Fitting a minibinder to a helical face of a HerA domain protein

A binder for this site faced a mixed chemical problem: a helix displaying nonpolar and aromatic side chains, with glutamates and arginines close by. Covering nonpolar surface is generally favorable, but burying a charge without a partner is costly. The target was a helicase HerA central domain-containing protein from Thermoprotei, and the starting design was a 65-residue minibinder with three helices. All structures and binding effects here were predicted by computation, not measured in experiments.

Target sequence, possibly a single domain of the protein: MMLEIVIRVEDLLGKRTLIVGEVGSGKTRLTARILEELVKKRLGDYVTVIDMAPESIGDIGGRLHTYTNAIREVRYLAPEVVYTPRLSGRTREEVITLAMYNAMNIRRYILEYIQNPTPILVINDLSIYFHVGDPLDIEECIEVASTFIGNGYYGKRLSEDRGSGISMREQILMEHFMRLMDVVYRL

Starting binder sequence: MDFSDPALSRALRELERIFEEAKEGGGLDSEEFAEEFAAALARVFGLPPSSFSAERILELLRRQR

A model of the two together, with the target as the first chain:
């Protein structure tokens, strides 16, 4: 039985919040609910969403646009394609290739945000960038935003990485960023 | 592991350059892009040039679209 988390979005303003958990834990759905509440309070013009998620493969992954129309009321930044290195890569080299491609594509939107920031930054599936991406890029995003709300994978079910090292890197960086947050929700 | 590994950062910047050049030329699904991508990955990870092949990269990127 999953415990219903009650969140008042006013309590998140001016804070750094990270939602973490396993695949299927409800991270994206909770983030979508938060985004809906921000839009209901007429804050949409102050929100940028960077959506790092792949399109859904069954119940794995998923972009905010499939959970809410609130993304129409904000600046919504999403790469055309985001791959799933651990699920799709059959070898160490394939996993690395997919992870590097993802980071390359995502970084364009990180830089766009940094160059034209909004007070509220929402990131869906942040942990994907941490496969090979530079954590300093994320720290800069968080520094320029007044309010940060992000989610990312933190668990054991997606641990197989064909010896690439991306799973350990992801875990270490997610733990690092959890320590930088004012609020952490573990689902 | 170093959270801000300079080698990974250099790799990403090199790949960004290759990506932008591909947008101006034969495209992101071209053999030329895949050859440069493979070479860059091998250099960054200190692996033999044969560790990554353009053909395998193209197949991989197309397989999940």

Each variant was made from the running best and compared with it. Below, residues numbered up to 65 belong to the binder, and higher numbers to the target.

Changing binder Leu60 to Gly decreased predicted affinity. From the third helix, the leucine had rested against target Glu94, Thr97 and Leu98, and without it the binder could not be placed reliably. Glycine has no side chain to fill that space and tends to loosen helices, so either effect could have contributed.

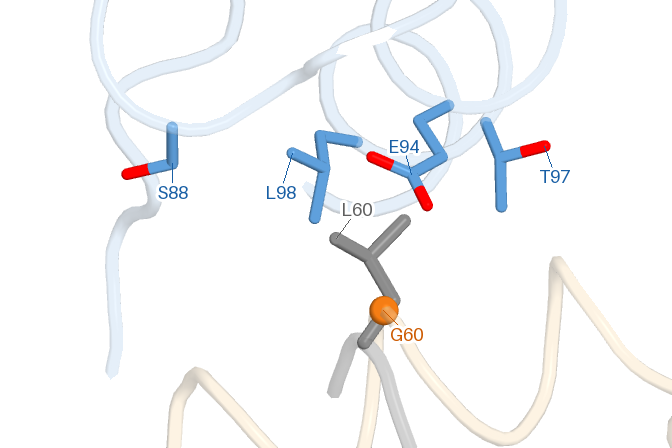
Binder Leu60 to Gly near target Ser88, Glu94, Thr97 and Leu98, with the old side chain in gray, the new residue in orange and target residues in blue. In every panel, a dashed line is a polar contact in that particular model; the text follows the consensus of the predictions, so the two can differ.

Phe45 to Glu, together with Arg56 to Thr, gave a predicted gain. In the binder's second helix, Phe45 had touched target Ile96, whereas the glutamate formed a salt bridge with Arg92, despite lying near the similarly charged Glu93. In the third helix, Thr56 gave up the arginine's salt bridge to target Glu94. Binder Arg13 also gained one with Asp134. The new charge pairs may have outweighed the losses, but neither replacement could be credited alone. Both were carried forward.

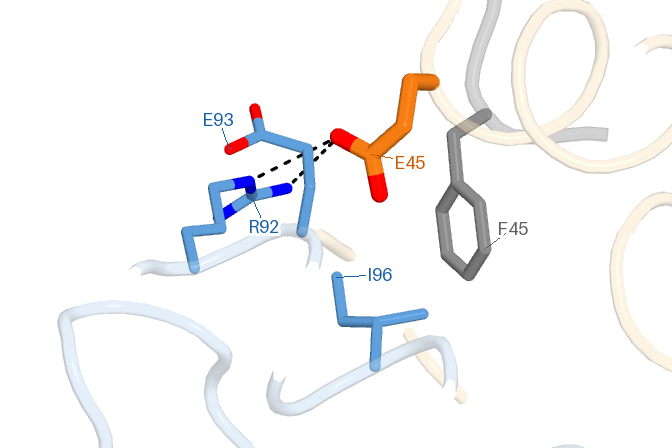
Binder Phe45 to Glu beside target Arg92, Glu93 and Ile96.

Leu12 to Asn, in the first helix, caused a large predicted loss. The leucine had nestled among target Met100, Met104 and Val132, and the variant had no dependable binding arrangement. Asparagine is close to leucine in size, but its amide needs hydrogen-bond partners that this nonpolar patch probably could not supply.

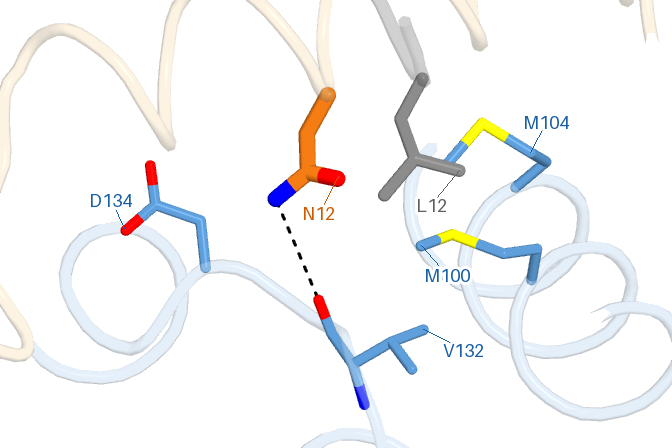
Binder Leu12 to Asn with target Met100, Met104, Val132 and Asp134.

The predicted effect of Leu28 to Ile was negative. In the loop after the first helix, Leu28 had touched target Tyr101 and Asn105 and made a backbone hydrogen bond to Tyr101. Isoleucine kept only the packing against the tyrosine, perhaps because branching nearer the backbone changed how the loop sat.

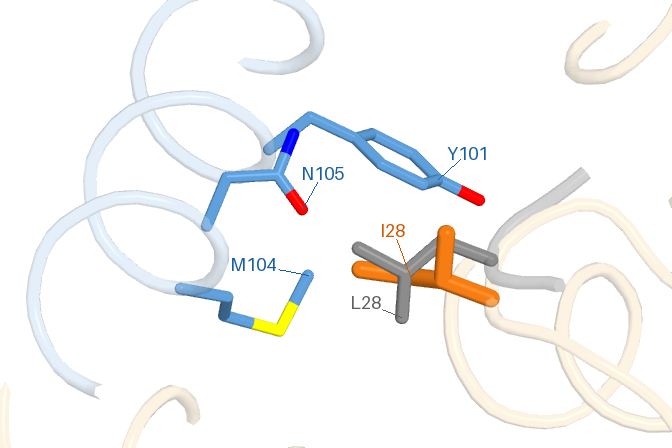
Binder Leu28 to Ile near target Tyr101, Met104 and Asn105.

With Leu61 to Met, predicted affinity increased. This third-helix leucine had contacted target Tyr83 and Tyr101, while methionine retained only Tyr101. The binder also shifted: its Phe3 reached Gly133 and Asp134, and its Leu15 met Met100, which Leu8 and Leu12 left. The flexible methionine may have allowed a better overall seating, and this variant became the running best.

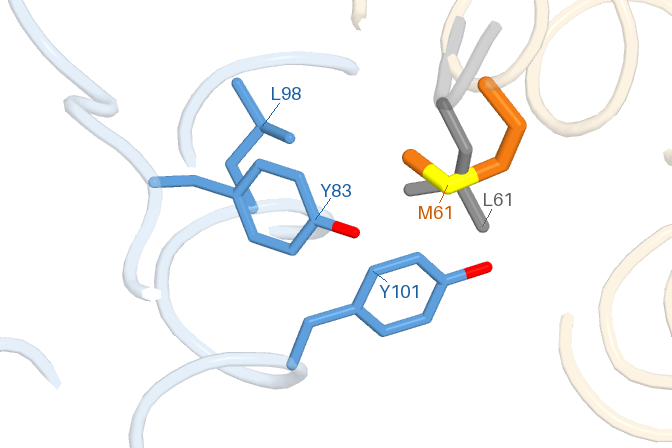
Binder Leu61 to Met with target Tyr83, Leu98 and Tyr101.

Glu16 to Met lowered predicted affinity sharply. The first-helix glutamate had lain against target Met104 and Arg107, forming a salt bridge with the arginine. No convincing complex emerged with methionine, which can offer nonpolar contact but no negative charge, suggesting that the charge pair mattered.

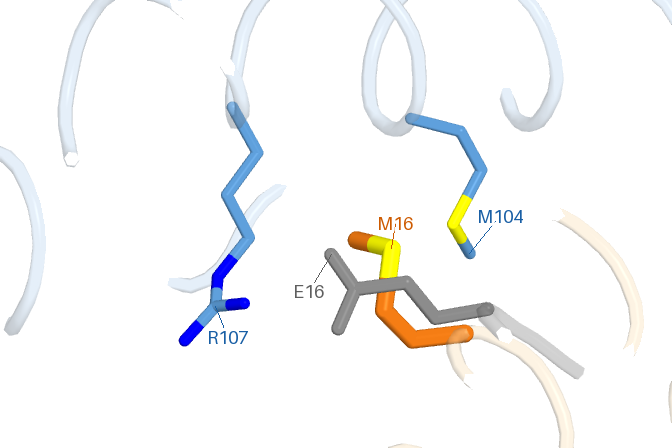
Binder Glu16 to Met beside target Met104 and Arg107.

Combining Ser51 to Ala with Leu60 to Gly produced a large predicted loss and left the binder's placement uncertain. Ser51, in a loop, had only grazed target Glu93, whereas Leu60 had covered Glu94, Thr97 and Leu98. Its earlier result made the glycine the likelier cause, although the alanine was never tested alone.

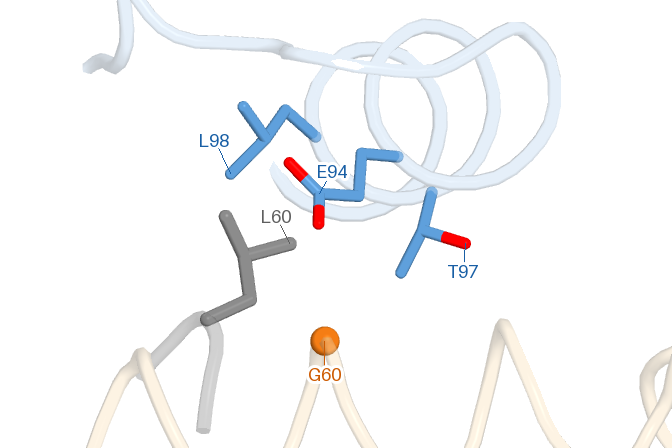
Binder Leu60 to Gly with target Glu94, Thr97 and Leu98.

Phe3 to Lys, paired with Thr56 to Tyr, had a strongly negative predicted effect. Near the binder's amino terminus, Phe3 had lain against target Gly133, Asp134, Pro135 and Arg169, while Thr56 by now touched Glu93. The variant found no well-defined position. Lysine may have lost the ring's packing and repelled Arg169, or tyrosine may have crowded the interface, and the two could not be separated.

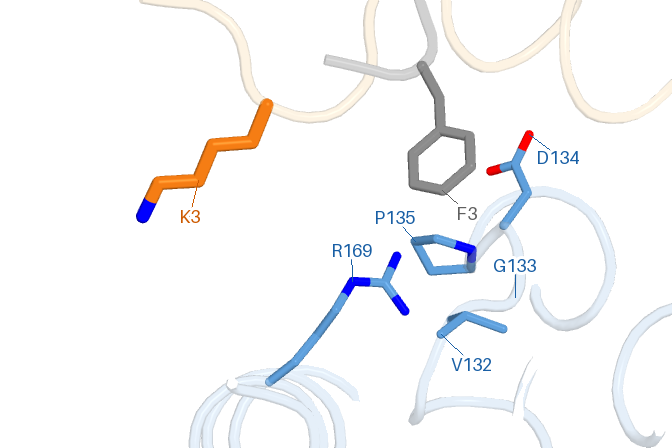
Binder Phe3 to Lys, with the variant laid onto the earlier design's pose, near target Val132, Gly133, Asp134, Pro135 and Arg169.

Predicted affinity decreased steeply with Phe37 to Trp. The second-helix phenylalanine had leaned on target Tyr101, and the tryptophan variant could not be positioned with confidence. Both side chains are aromatic, so the likely difficulty was fitting the larger double ring into the same space.

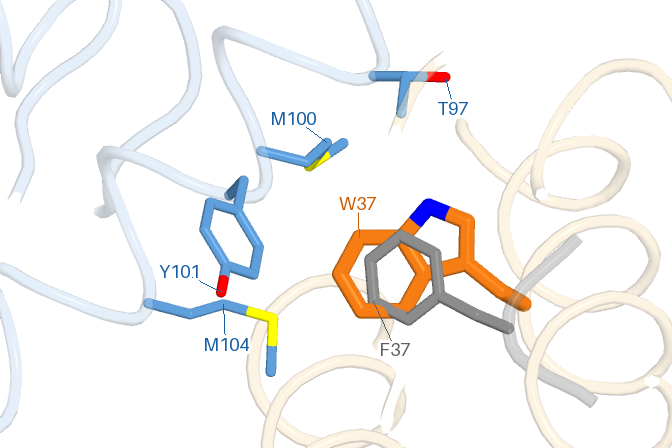
Binder Phe37 to Trp among target Thr97, Met100, Tyr101 and Met104.

Glu45 to Leu and Phe52 to Val together brought a large predicted loss, with no trustworthy model of the complex. Glu45 had been touching target Ile96, and Phe52, in the loop before the third helix, had covered Glu93 and Ile96. Valine may have been too short to replace the ring, though the leucine could also have contributed.

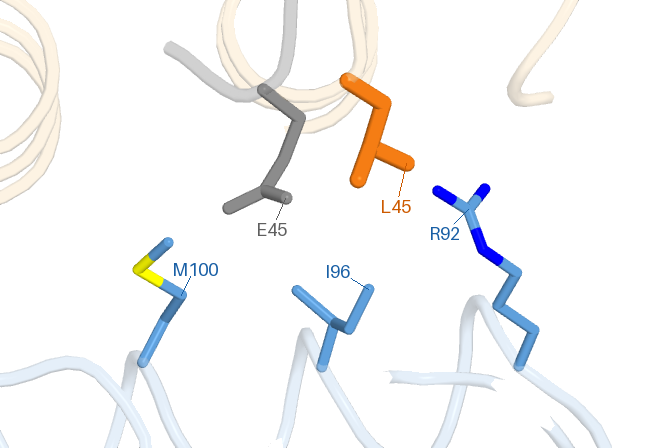
Binder Glu45 to Leu near target Arg92, Ile96 and Met100.

Leu47 to Val, in the same loop as Phe52, decreased predicted affinity. Leucine had only brushed target Arg92, and valine made no lasting contact. So small a contact change did little to explain the result.

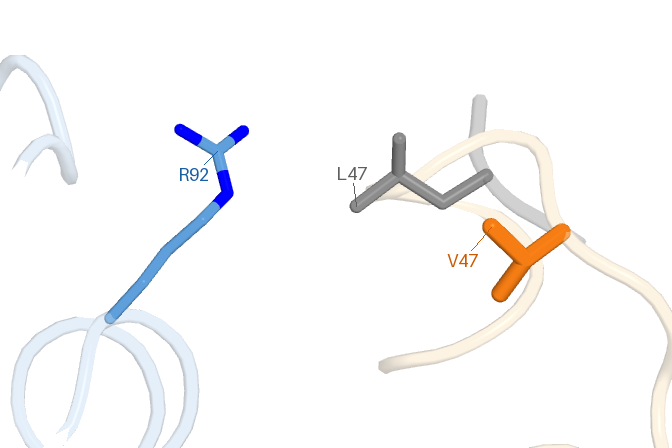
Binder Leu47 to Val beside target Arg92.

For Phe52 to Leu, the predicted effect was strongly negative. Removing the ring that had covered target Glu93 and Ile96 left the binding arrangement unresolved. This replacement came alone and kept the position nonpolar, suggesting that phenylalanine's reach or flat shape was needed.

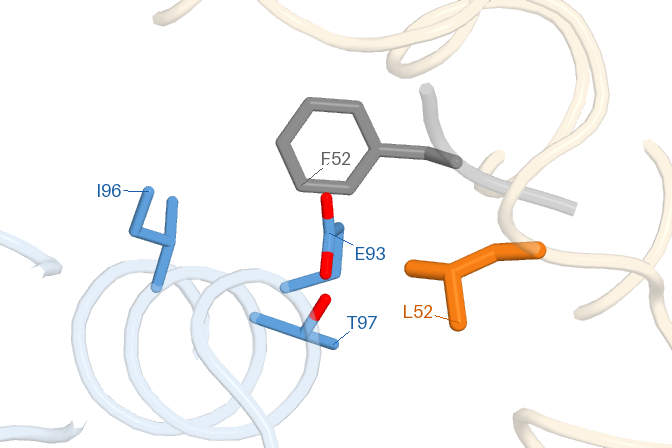
Binder Phe52 to Leu with target Glu93, Ile96 and Thr97.

Gln64 to Leu, at the end of the third helix, yielded a predicted gain. Glutamine had touched target Tyr83 and Leu98, and leucine kept both while adding Ser88. A hydrocarbon side chain probably suited the aromatic and aliphatic neighbors better than a polar amide did. Leu64 joined the running best.

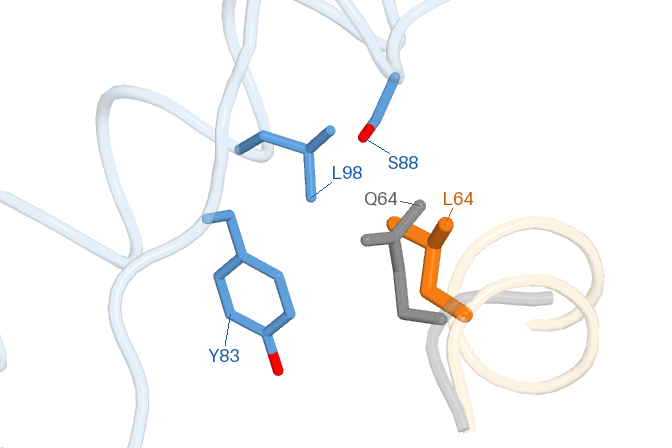
Binder Gln64 to Leu near target Tyr83, Ser88 and Leu98.

Lys23 to Arg increased predicted affinity and was carried forward. The first-helix lysine had hydrogen-bonded to target Asn105 while sitting near the positive Arg108. Arginine lost that bond and kept the like charge, but lay against Arg108, as the flat ends of two arginines sometimes can. Elsewhere, binder Leu12 regained Met100, while Glu20 lost its salt bridge to Arg108 and Phe33 left Tyr101. The added packing may have helped, but these mixed changes offered no clear explanation.

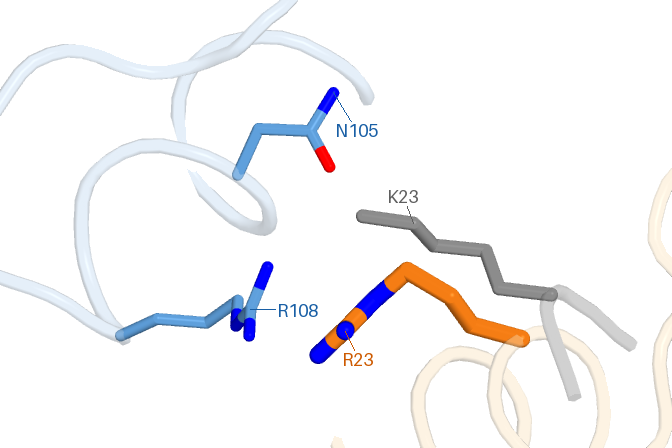
Binder Lys23 to Arg beside target Asn105 and Arg108.

Glu16 to Met, made in this newer running best, gave a large predicted loss. The binder shifted, and methionine settled against target Met100, Ala103 and Met104, abandoning Arg107. Binder Phe3 and Leu12 also lost contacts. The new nonpolar packing apparently could not compensate for the missing salt bridge and altered seating.

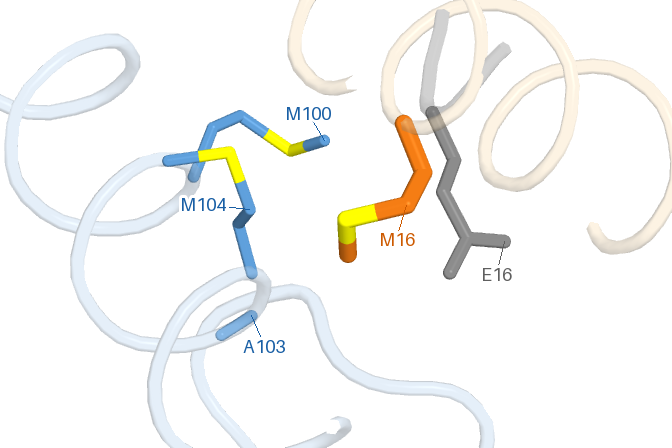
Binder Glu16 to Met, with the old binder laid onto the new pose, near target Met100, Ala103 and Met104.

Asp5 to Glu with Ile57 to Val decreased predicted affinity greatly. Asp5, in the opening loop, had made no persistent contact, but the longer glutamate approached the negative target Asp134. In the third helix, valine lost isoleucine's light touch on Thr97 and Tyr101. Binder Phe3 also slipped off Gly133 and Asp134. Repulsion, reduced packing or both could have been responsible.

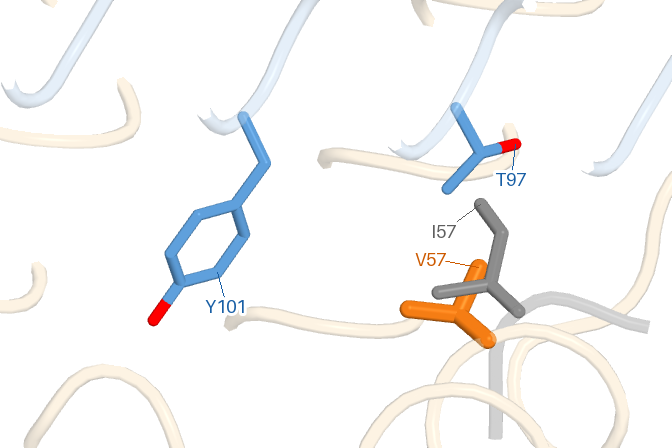
Binder Ile57 to Val with target Thr97 and Tyr101.

Leu41 to Ala led to a large predicted loss. From the second helix, leucine had spanned target Ile96, Thr97 and Met100, none of which alanine steadily reached. A hydrogen bond appeared between binder Ser9 and Asp134, but it seemingly did not make up for the gap in the middle of the interface.

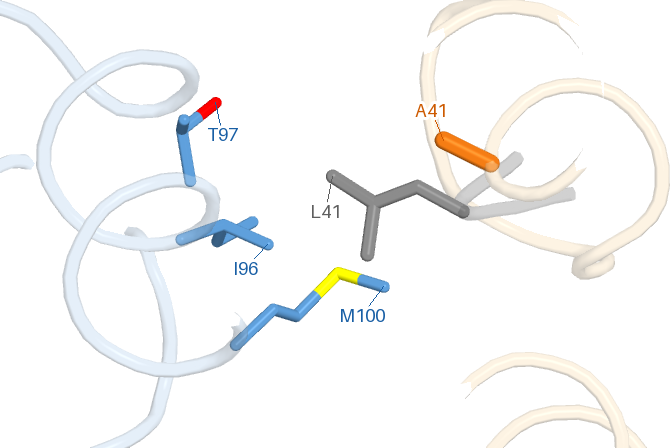
Binder Leu41 to Ala near target Ile96, Thr97 and Met100.

Glu31 to Leu left predicted affinity essentially unchanged. Neither side chain at this second-helix position held contact with the target, which probably explained the tolerance for such different chemistry. The replacement was not kept.

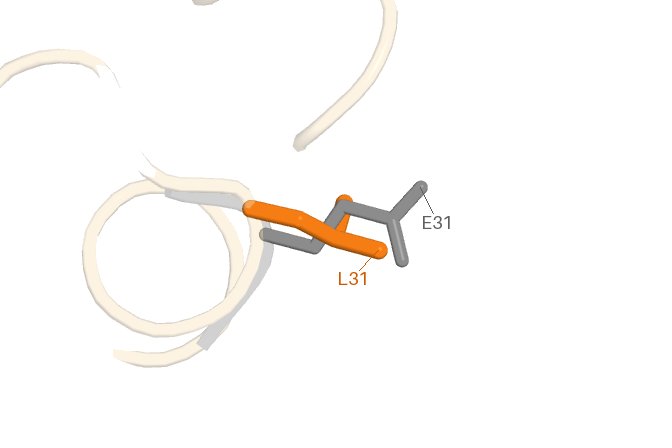
Binder Glu31 to Leu, with no target residue close enough to be drawn.

The overall best design carried Lys23 to Arg, Phe45 to Glu, Arg56 to Thr, Leu61 to Met and Gln64 to Leu. It showed a large predicted gain over the start, and its interface was modelled with confidence.

Final binder sequence: MDFSDPALSRALRELERIFEEAREGGGLDSEEFAEEFAAALARVEGLPPSSFSAETILELMRRLR

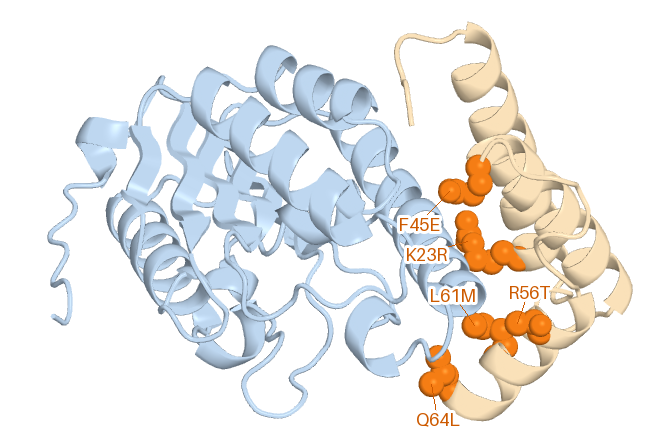
The whole final complex, with the target in pale blue, the binder in pale orange and the side chains that differ from the start as orange spheres.

The predictions favored a binder that covered the target helix from Ile96 to Met104 with closely fitting nonpolar side chains. That meant leucines at binder positions 12, 41 and 60 and phenylalanines at 37 and 52, with methionine at 61 against Tyr101 and leucine at 64 beside Tyr83 and Leu98. Binder Phe3 extended the interface to the loop around Pro135, although its contribution was never isolated.

Around that core, the predictions favored glutamate at binder position 16 to pair with target Arg107, arginine over lysine at 23, and Glu45 with Thr56 as a combination. They argued against shrinking the core leucines or making them polar, enlarging Phe37, removing the ring at 52, or trading the Arg107 salt bridge for nonpolar contact. Even isoleucine for leucine at 28 carried a predicted cost, so shape appeared to matter to this target alongside chemical class.